The target was the toxin component of a toxin-antitoxin system from *Campylobacter ureolyticus*, a member of the RelE/ParE family, and the sequence modelled may be only one domain of it. The binder was a nanobody of 116 residues, and residues in both chains are numbered sequentially along the sequences shown.

Target sequence: MIIYSSRFYKELENITAFILKDSQQRALKFSDELFLKIENIPNHPLAYPEYKDNEFIRKLIYKKYVIPFEILKDDIYILGIFKNNLWSK

Starting nanobody sequence: QVQLQESGGGLVQPGGSLRLSCAASGDTSGIYIMGWYRQSPGKQRELVATIISSGRTNHVYSVKGRFTISRENAKNAWYLQMNSLKPEDTGVYYCHAWSLFSGESWGQGTQVTVSS

Predicted starting complex, target first:
């Protein structure tokens, strides 16, 4: 199961609001591609690299964005989305 | 902006069924994540189920096989069918959406009470 954190929603809102200032079509394409990438995480969750050498947090990289996530039993917890490497749990 | 309105809550006996509805209005074209959360007395709000733009659904383990989230694109609505209800399902149920254009939106909540 994929579980989106409230931090992820907030950070995504800020990113899509920024892209929307440039182009509605780019923001739609970004969101479509992002959710396709996230939906693919459960297929091979351990194929994703570790985030900052934290054995419990892995990352999806999409364009310049990093999407950290945890694997807890059968669940994938999407922890956030950020540009640059400033995220901490 | 997206406005969300829940309906369908109420009082039901254990083993009974309810169907919650969420109607979305405003700028609904950008909604990518639709969901239901619940809050029991004295507890934090918890995720119950989600449906995303691709049609993929997710349900928390405690409701799997009993609750089903679904959507009706033509009405900008999504539903939570709740079967085999238990007293522990009692709480306020909130519909939730994330939209490309307006971010998160929450409904006002609808009370579900499962009691004999």
């Amino acid at each position: 199961m994929i579980i989106y954190s409230s931090r992820f929603y907030k950070e995504l809102e800020n990113i899509t609001a920024f892209i929307l200032k440039d182009s509605q079509q780019r923001a739609l394409k970004f969101s479509d591609e992002l959710f396709l990438k996230i939906e693919n995480i459960p297929n091979h969750p351990l194929a994703y690299p570790e985030y900052k050498d934290n054995e419990f947090i892995r990352k999806l990289i999409y364009k310049k964005y990093v999407i950290p996530f945890e694997i807890l039993k059968d669940d994938i917890y999407i922890l956030g989305i950020f540009k640059n490497n400033l995220w901490s749990k | 902006q997206v406005q969300l309105q829940e309906s369908g809550g109420g009082l039901v006996q254990p083993g009974g069924s309810l169907r919650l509805s969420c109607a979305a209005s405003g700028d609904t074209s950008g909604i990518y994540i639709m969901g239901w959360y619940r809050q029991s007395p004295g507890k934090q709000r918890e995720l119950v189920a989600t449906i995303i733009s691709s049609g993929r659904t997710n349900h928390v383990y405690s409701v799997k096989g009993r609750f089903t989230i679904s959507r009706e694109n033509a009405k900008n609505a999504w539903y939570l069918q709740m079967n085999s209800l238990k007293p522990e399902d009692t709480g306020v149920y909130y519909c939730h959406a994330w939209s490309l254009f307006s971010g998160e939106s929450w409904g006002q909540g609808t009370q579900v009470t499962v009691s004999s």

The effects on binding described here were calculated; none was measured, and the structures are models too.

The site combined the target's first strand, M1 to Y4, with helical residues running from S6 to E39. Much of it was greasy or aromatic: M1, I3, Y4, Y9, L12, L20, A27, L28 and F35. Polar and charged residues were scattered among these, notably E13, S31, D32 and E39.

In the starting model, the nanobody's CDR3 covered most of the helical surface. Its W98 lay against the target's Y9, L12, T16 and F35, L100 touched T16, A27 and L28, and F101 reached L20 and Q24. In CDR1, Y32 and I33 met the helix around F35, while CDR2 and the neighboring framework sat near M1 and E39. Each round below altered the working design, meaning the best design so far, and was judged against it.

Round 1 tested I33->N in CDR1. The change was predicted to be neutral, and the working design stayed as it was. I33 had rested on the target's Y4, Y9 and F35. N33 kept Y9 and F35, lost Y4 and formed a hydrogen bond to Y9. That new bond may have made up for the greasy contact given away.

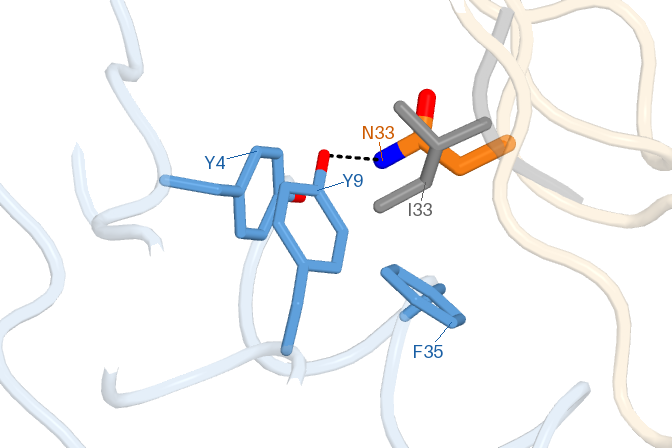
Close-up of I33->N, with the old side chain in gray, the new one in orange and the target's Y4, Y9 and F35 in blue. These views use one predicted model apiece and draw its polar contacts as dashes; the description keeps to bonds found in a majority of the models.

Round 2 tested G103->T, late in CDR3. It was disfavored by the calculation and was not kept. G103 made only marginal contact with the target's E13, and the model placed T103 too uncertainly for its contacts to be read. Glycine allows the backbone more freedom than any other residue, so threonine's branched side chain may have strained the loop.

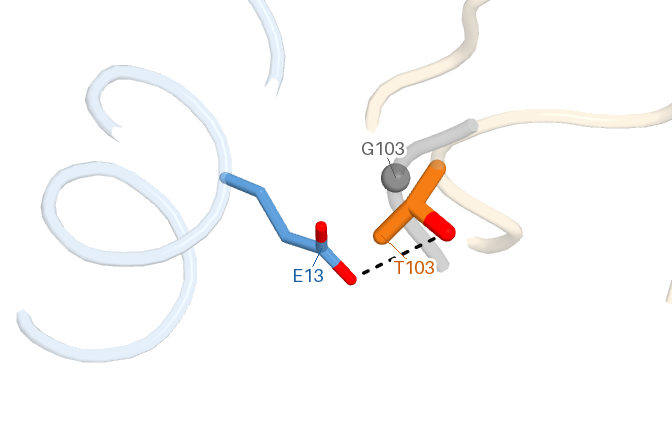
Close-up of G103->T beside the target's E13.

Round 3 combined H96->I with G103->H, both in CDR3. The calculation disfavored the pair strongly, and the working design was retained. H96 had lain against the target's Y9, while G103 sat at the edge of E13. Neither new residue had a reliable modelled position. The loss of glycine at 103 may have contributed, as in the previous round, but the two changes were not separated here.

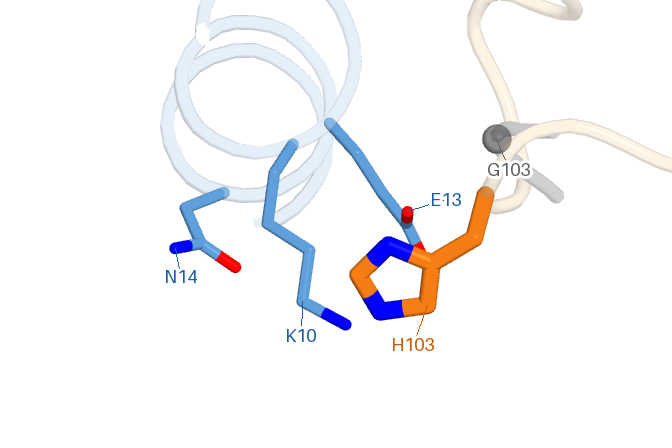
Close-up of G103->H, laid onto the earlier design's pose, near the target's K10, E13 and N14.

Round 4 returned to CDR1 with I33->F. It was predicted to be deleterious, so I33 remained. The isoleucine touched the target's Y4, Y9 and F35, and the model gave no dependable placement for the phenylalanine. Since both residues are greasy, the larger ring may simply have been too big for the space.

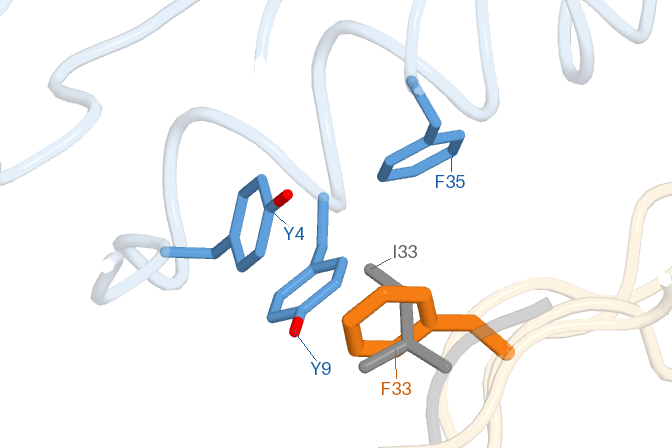
Close-up of I33->F with the target's Y4, Y9 and F35.

Round 5 tested Y32->W, next door in CDR1. The prediction was neutral, and the working design did not change. Y32 had contacted the target's S31, D32 and F35 and hydrogen-bonded to D32. W32 kept all three contacts and added L28, but lost the bond to D32. Elsewhere, the binder's N58 lost its bond to the backbone of the target's I2, and W98 moved off T16. The wider aromatic surface probably offset the missing hydrogen bond.

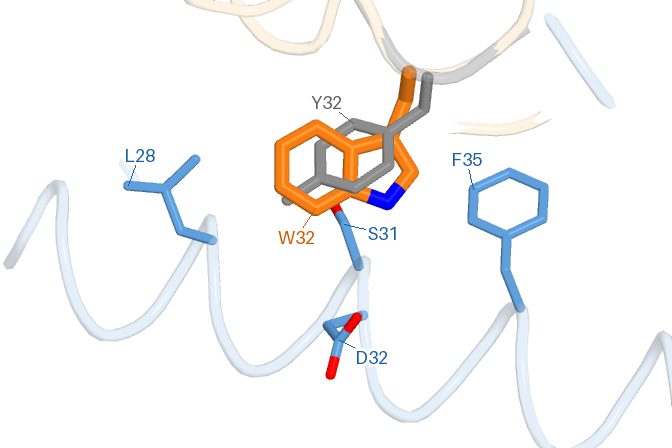
Close-up of Y32->W with the target's L28, S31, D32 and F35.

Round 6 tested T28->I, at the start of CDR1. This too was calculated to make no real difference, and T28 stayed. Neither residue had a lasting contact with the target, which fits the flat result: a greasier side chain gains little where there is no partner surface to cover.

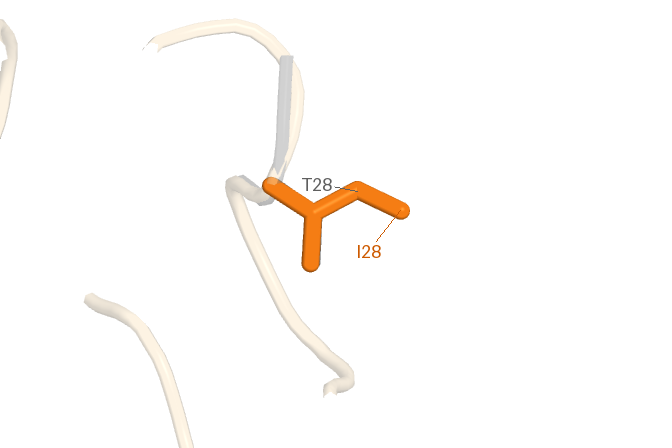
Close-up of T28->I, where no target residue is close enough to be drawn.

Round 7 placed a lysine in CDR3 with G103->K. The change was predicted to be neutral and was not carried forward. Unlike the original glycine, K103 lay squarely against the target's E13. The binder's Y32 also gained a hydrogen bond to the backbone of L28, and L100 reached L20, but W98 lost both its bond to the backbone of Y9 and its contact with T16. Attraction between lysine's positive charge and E13's negative charge may have paid for the loss of glycine, a compensation that threonine could not offer.

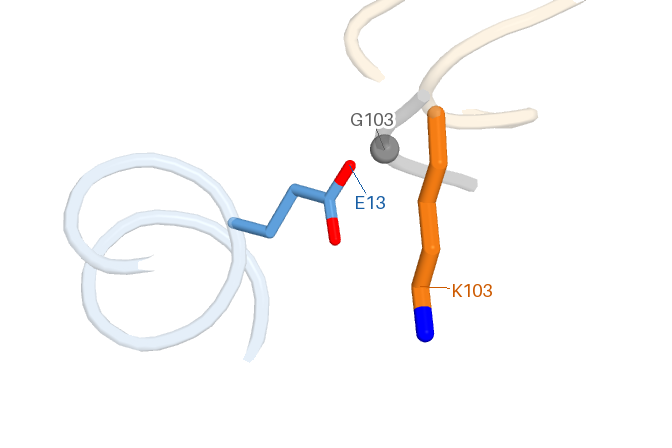
Close-up of G103->K beside the target's E13.

Round 8 joined I33->N in CDR1 to I52->H in CDR2. Together they were disfavored by the calculation, and both were dropped. I33 had touched the target's Y4, Y9 and F35, and I52 had rested on E39. Neither replacement was placed with confidence. Because I33->N alone had been neutral on this same working design, suspicion falls on I52->H or on the combination, though the contacts do not say why.

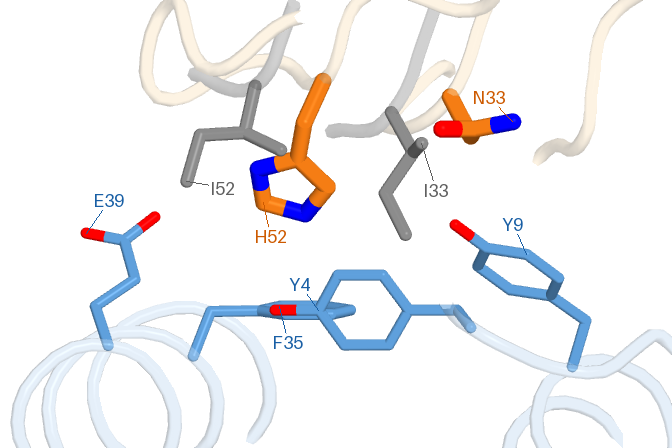
Close-up of I33->N and I52->H with the target's Y4, Y9, F35 and E39.

Round 9 tested L100->I in the middle of CDR3. It was favored by the calculation, and I100 entered the working design. Both side chains touched the target's T16, A27 and L28. Around them, the binder's Y32 gained a hydrogen bond to the backbone of L28, while W98 lost its bond to the backbone of Y9. Leucine and isoleucine are equally greasy and equal in size, so these contacts do not really explain the gain. Isoleucine's different branching may have suited the spot better.

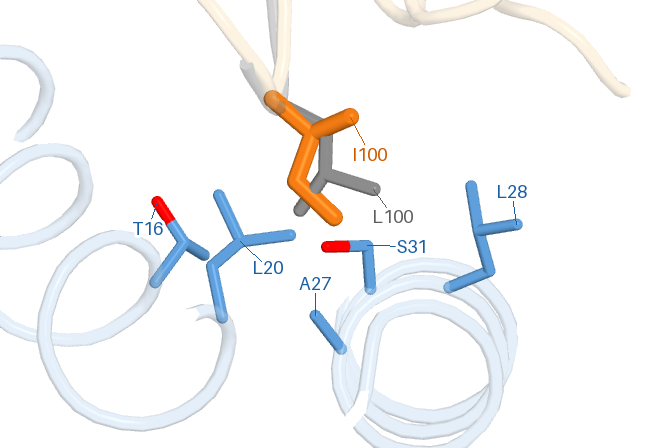
Close-up of L100->I with the target's T16, L20, A27, L28 and S31.

Round 10 tested W98->I, also in CDR3. The predicted effect was strongly deleterious, and W98 was kept. The tryptophan had spread over the target's Y9, L12 and F35, whereas the isoleucine could not be placed reliably. Isoleucine is greasy but smaller and not aromatic, so it probably could not replace the ring's broad contact with this surface.

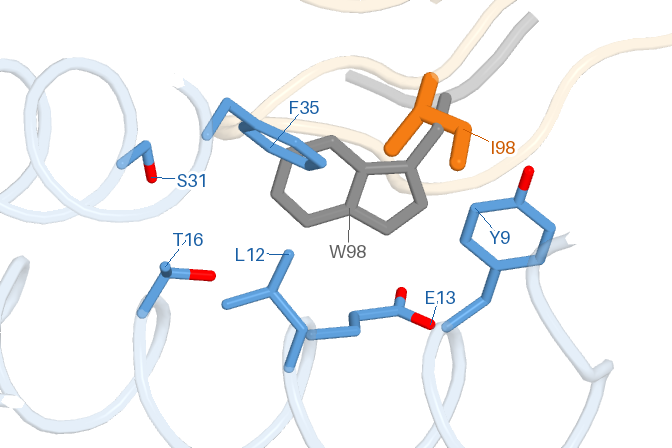
Close-up of W98->I with the target's Y9, L12, E13, T16, S31 and F35.

Round 11 repeated I33->F, now with I100 in place. Again the change was calculated to be deleterious, and it was left out. This time the pose was clear: F33 touched the same target residues as I33 had, namely Y4, Y9 and F35. The ring therefore gained no new partner, and its extra bulk may have cost something that a list of contacts does not show.

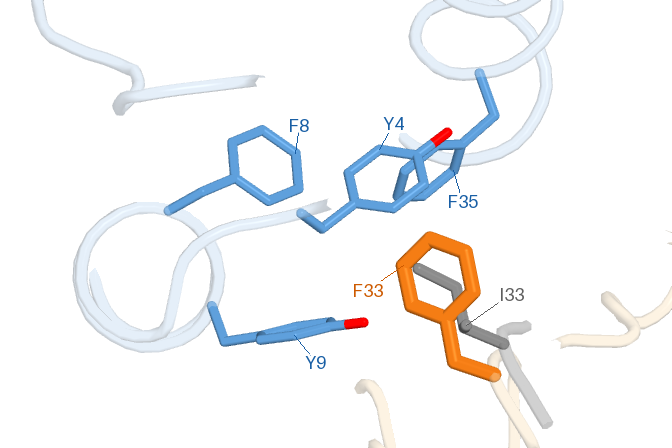
Close-up of I33->F with the target's Y4, F8, Y9 and F35.

Round 12 paired I33->L in CDR1 with W98->F in CDR3. The pair was predicted to be beneficial, and both changes joined the working design. L33 kept the target's Y4 but moved off Y9 and F35, while F98 kept Y9 and L12 but left F35. Neighboring CDR3 residues shifted as well: I100 formed a hydrogen bond from its backbone to T16 and touched S31 while leaving A27, and F101 reached L28. One reading is that the smaller aromatic ring at 98 let the loop settle closer, but the round cannot say which change brought the benefit.

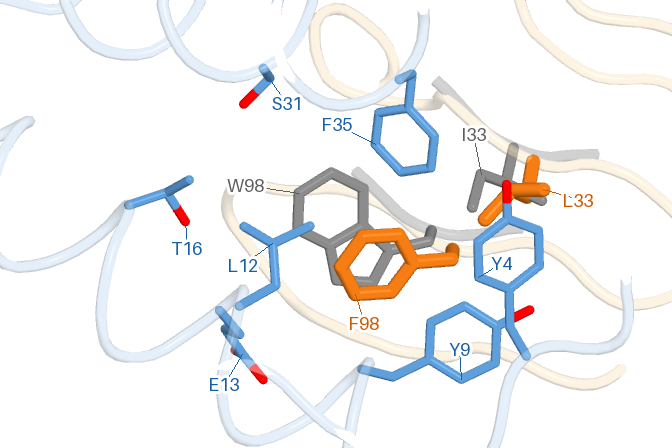
Close-up of I33->L and W98->F with the target's Y4, Y9, L12, E13, T16, S31 and F35.

Round 13 tested G103->S. It was heavily disfavored by the calculation, and the glycine stayed. In the updated working design, G103 made a hydrogen bond from its backbone to the target's E13, and the model had no trustworthy position for S103. Serine is small and polar, so neither great bulk nor greasiness accounts for the result. The likelier cause is the loss of glycine's backbone freedom, with no positive charge to compensate.

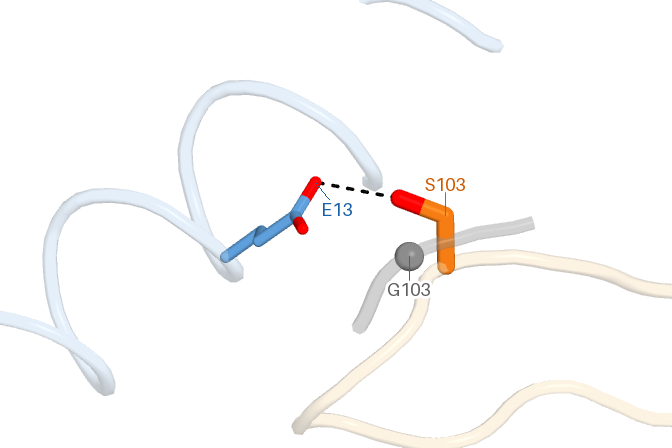
Close-up of G103->S beside the target's E13.

Round 14 combined F101->R with G103->T in CDR3. A large deleterious effect was predicted, and neither change was adopted. F101 had rested on the target's L20, Q24 and L28, and G103 had held its backbone bond to E13. Both replacements were poorly defined in the model. Threonine at 103 had already done badly alone in an earlier background, so it may account for part of the loss. Arginine's charge also seems a poor match for L20 and L28, but its own share was not isolated.

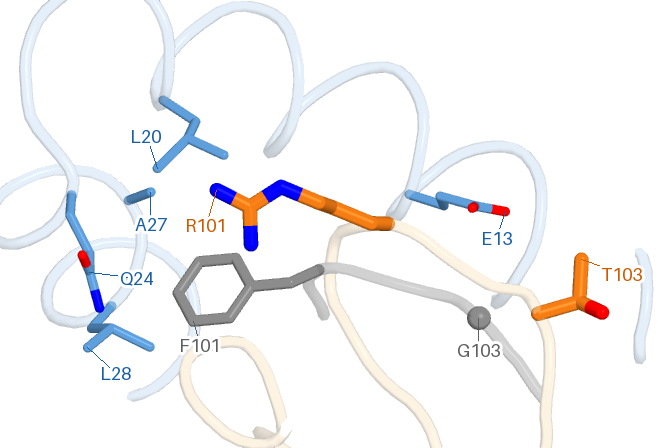
Close-up of F101->R and G103->T with the target's E13, L20, Q24, A27 and L28.

Round 15 put Y32->W in CDR1 together with F101->S in CDR3. The calculation came out strongly against the pair, and the working design was unchanged. Y32 had bonded to D32 and to the backbone of L28 on the target, and F101 had covered L20, Q24 and L28. Neither new side chain was confidently placed. Y32->W had been neutral alone on the starting design, which points toward F101->S: serine is too small and polar to replace a phenylalanine over leucines. The background had changed since then, however, so this remains a suspicion.

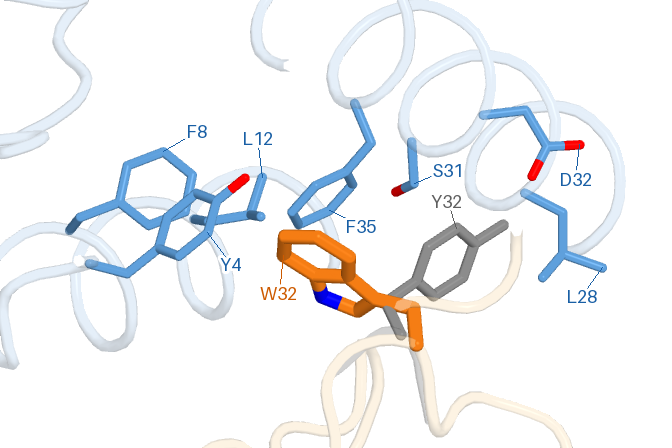
Close-up of Y32->W, laid onto the earlier design's pose, near the target's Y4, F8, L12, L28, S31, D32 and F35.

Round 16 exchanged two residues for leucine, Y32->L in CDR1 and E104->L in CDR3. The combination was predicted to be deleterious and was set aside. L32 still touched the target's S31 and F35, but lost both of tyrosine's hydrogen bonds, to D32 and to the backbone of L28. L104 stayed against Y9, as E104 had. Other CDR3 contacts disappeared, including H96 with Y9 and F101 with L28, while CDR2 gained a few, among them a hydrogen bond from S53 to D32. Leucine's side chain cannot hydrogen-bond, which may explain part of the loss, although the changes were not tested apart.

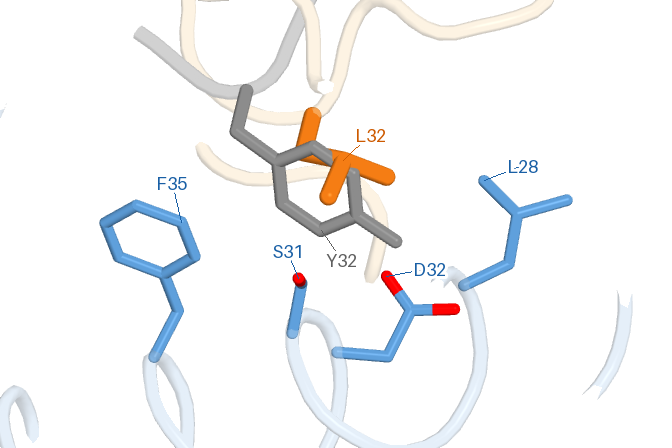
Close-up of Y32->L with the target's L28, S31, D32 and F35.

Round 17 tested T50->Y in CDR2. It was favored by the calculation and became part of the working design. T50 had only grazed the target's M1. Y50 lay against M1 and Y4 and hydrogen-bonded to the backbone of I2. A large aromatic residue that can also hydrogen-bond plausibly suited this strand, which offered both greasy side chains and exposed backbone.

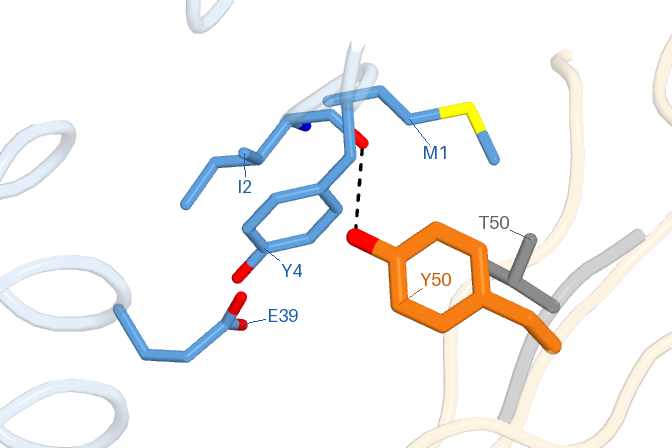
Close-up of T50->Y with the target's M1, I2, Y4 and E39.

The best design overall was the one reached in round 17, carrying I33->L, T50->Y, W98->F and L100->I. It was predicted to be far better than the starting nanobody, and its interface was modelled with confidence.

Final nanobody sequence: QVQLQESGGGLVQPGGSLRLSCAASGDTSGIYLMGWYRQSPGKQRELVAYIISSGRTNHVYSVKGRFTISRENAKNAWYLQMNSLKPEDTGVYYCHAFSIFSGESWGQGTQVTVSS

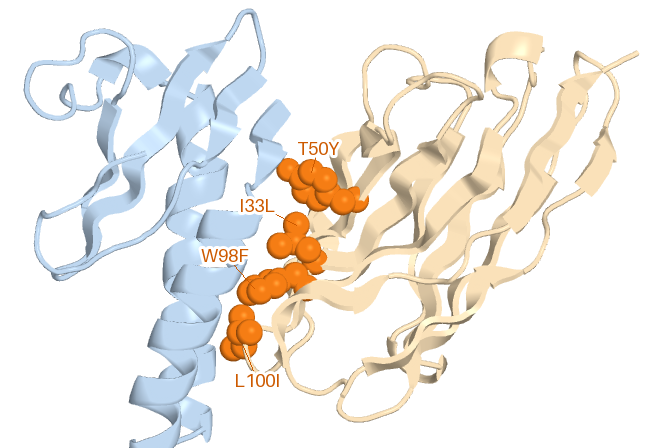
The whole final complex, with the target in pale blue, the binder in pale orange and the side chains that differ from the start shown as orange spheres.

Taken together, the predictions favored a binder that covers this target's greasy helical surface with CDR3 and grips its first strand with CDR2. At 98, facing Y9 and L12, they favored an aromatic residue: isoleucine failed badly, while phenylalanine succeeded alongside I33->L. At 100, near T16 and L28, isoleucine was preferred to leucine. At 101, over L20, Q24, A27 and L28, phenylalanine looks worth keeping, since both designs that replaced it with something polar or charged fared much worse, though each carried a second change.

In CDR1, position 33 seemed to want a side chain of modest size. Phenylalanine was disfavored twice, asparagine was neutral, and leucine appeared only in a favorable pair. Position 32 suited a large aromatic residue, with tryptophan roughly equal to tyrosine when tested alone. In CDR2, tyrosine at 50 was favored for its reach to M1, Y4 and the backbone of I2. I52 is best left alone, given the poor result of the pair that included histidine there. The final model also showed a salt bridge between the binder's R56 and the target's E39, though that position was never varied.

The clearest warning concerned G103, beside E13. Threonine and serine were each disfavored alone, and only lysine, whose charge opposes that of E13, was tolerated. The predictions therefore advise against adding side chains there, against bulk at 33, and against giving up the aromatic residue at 98.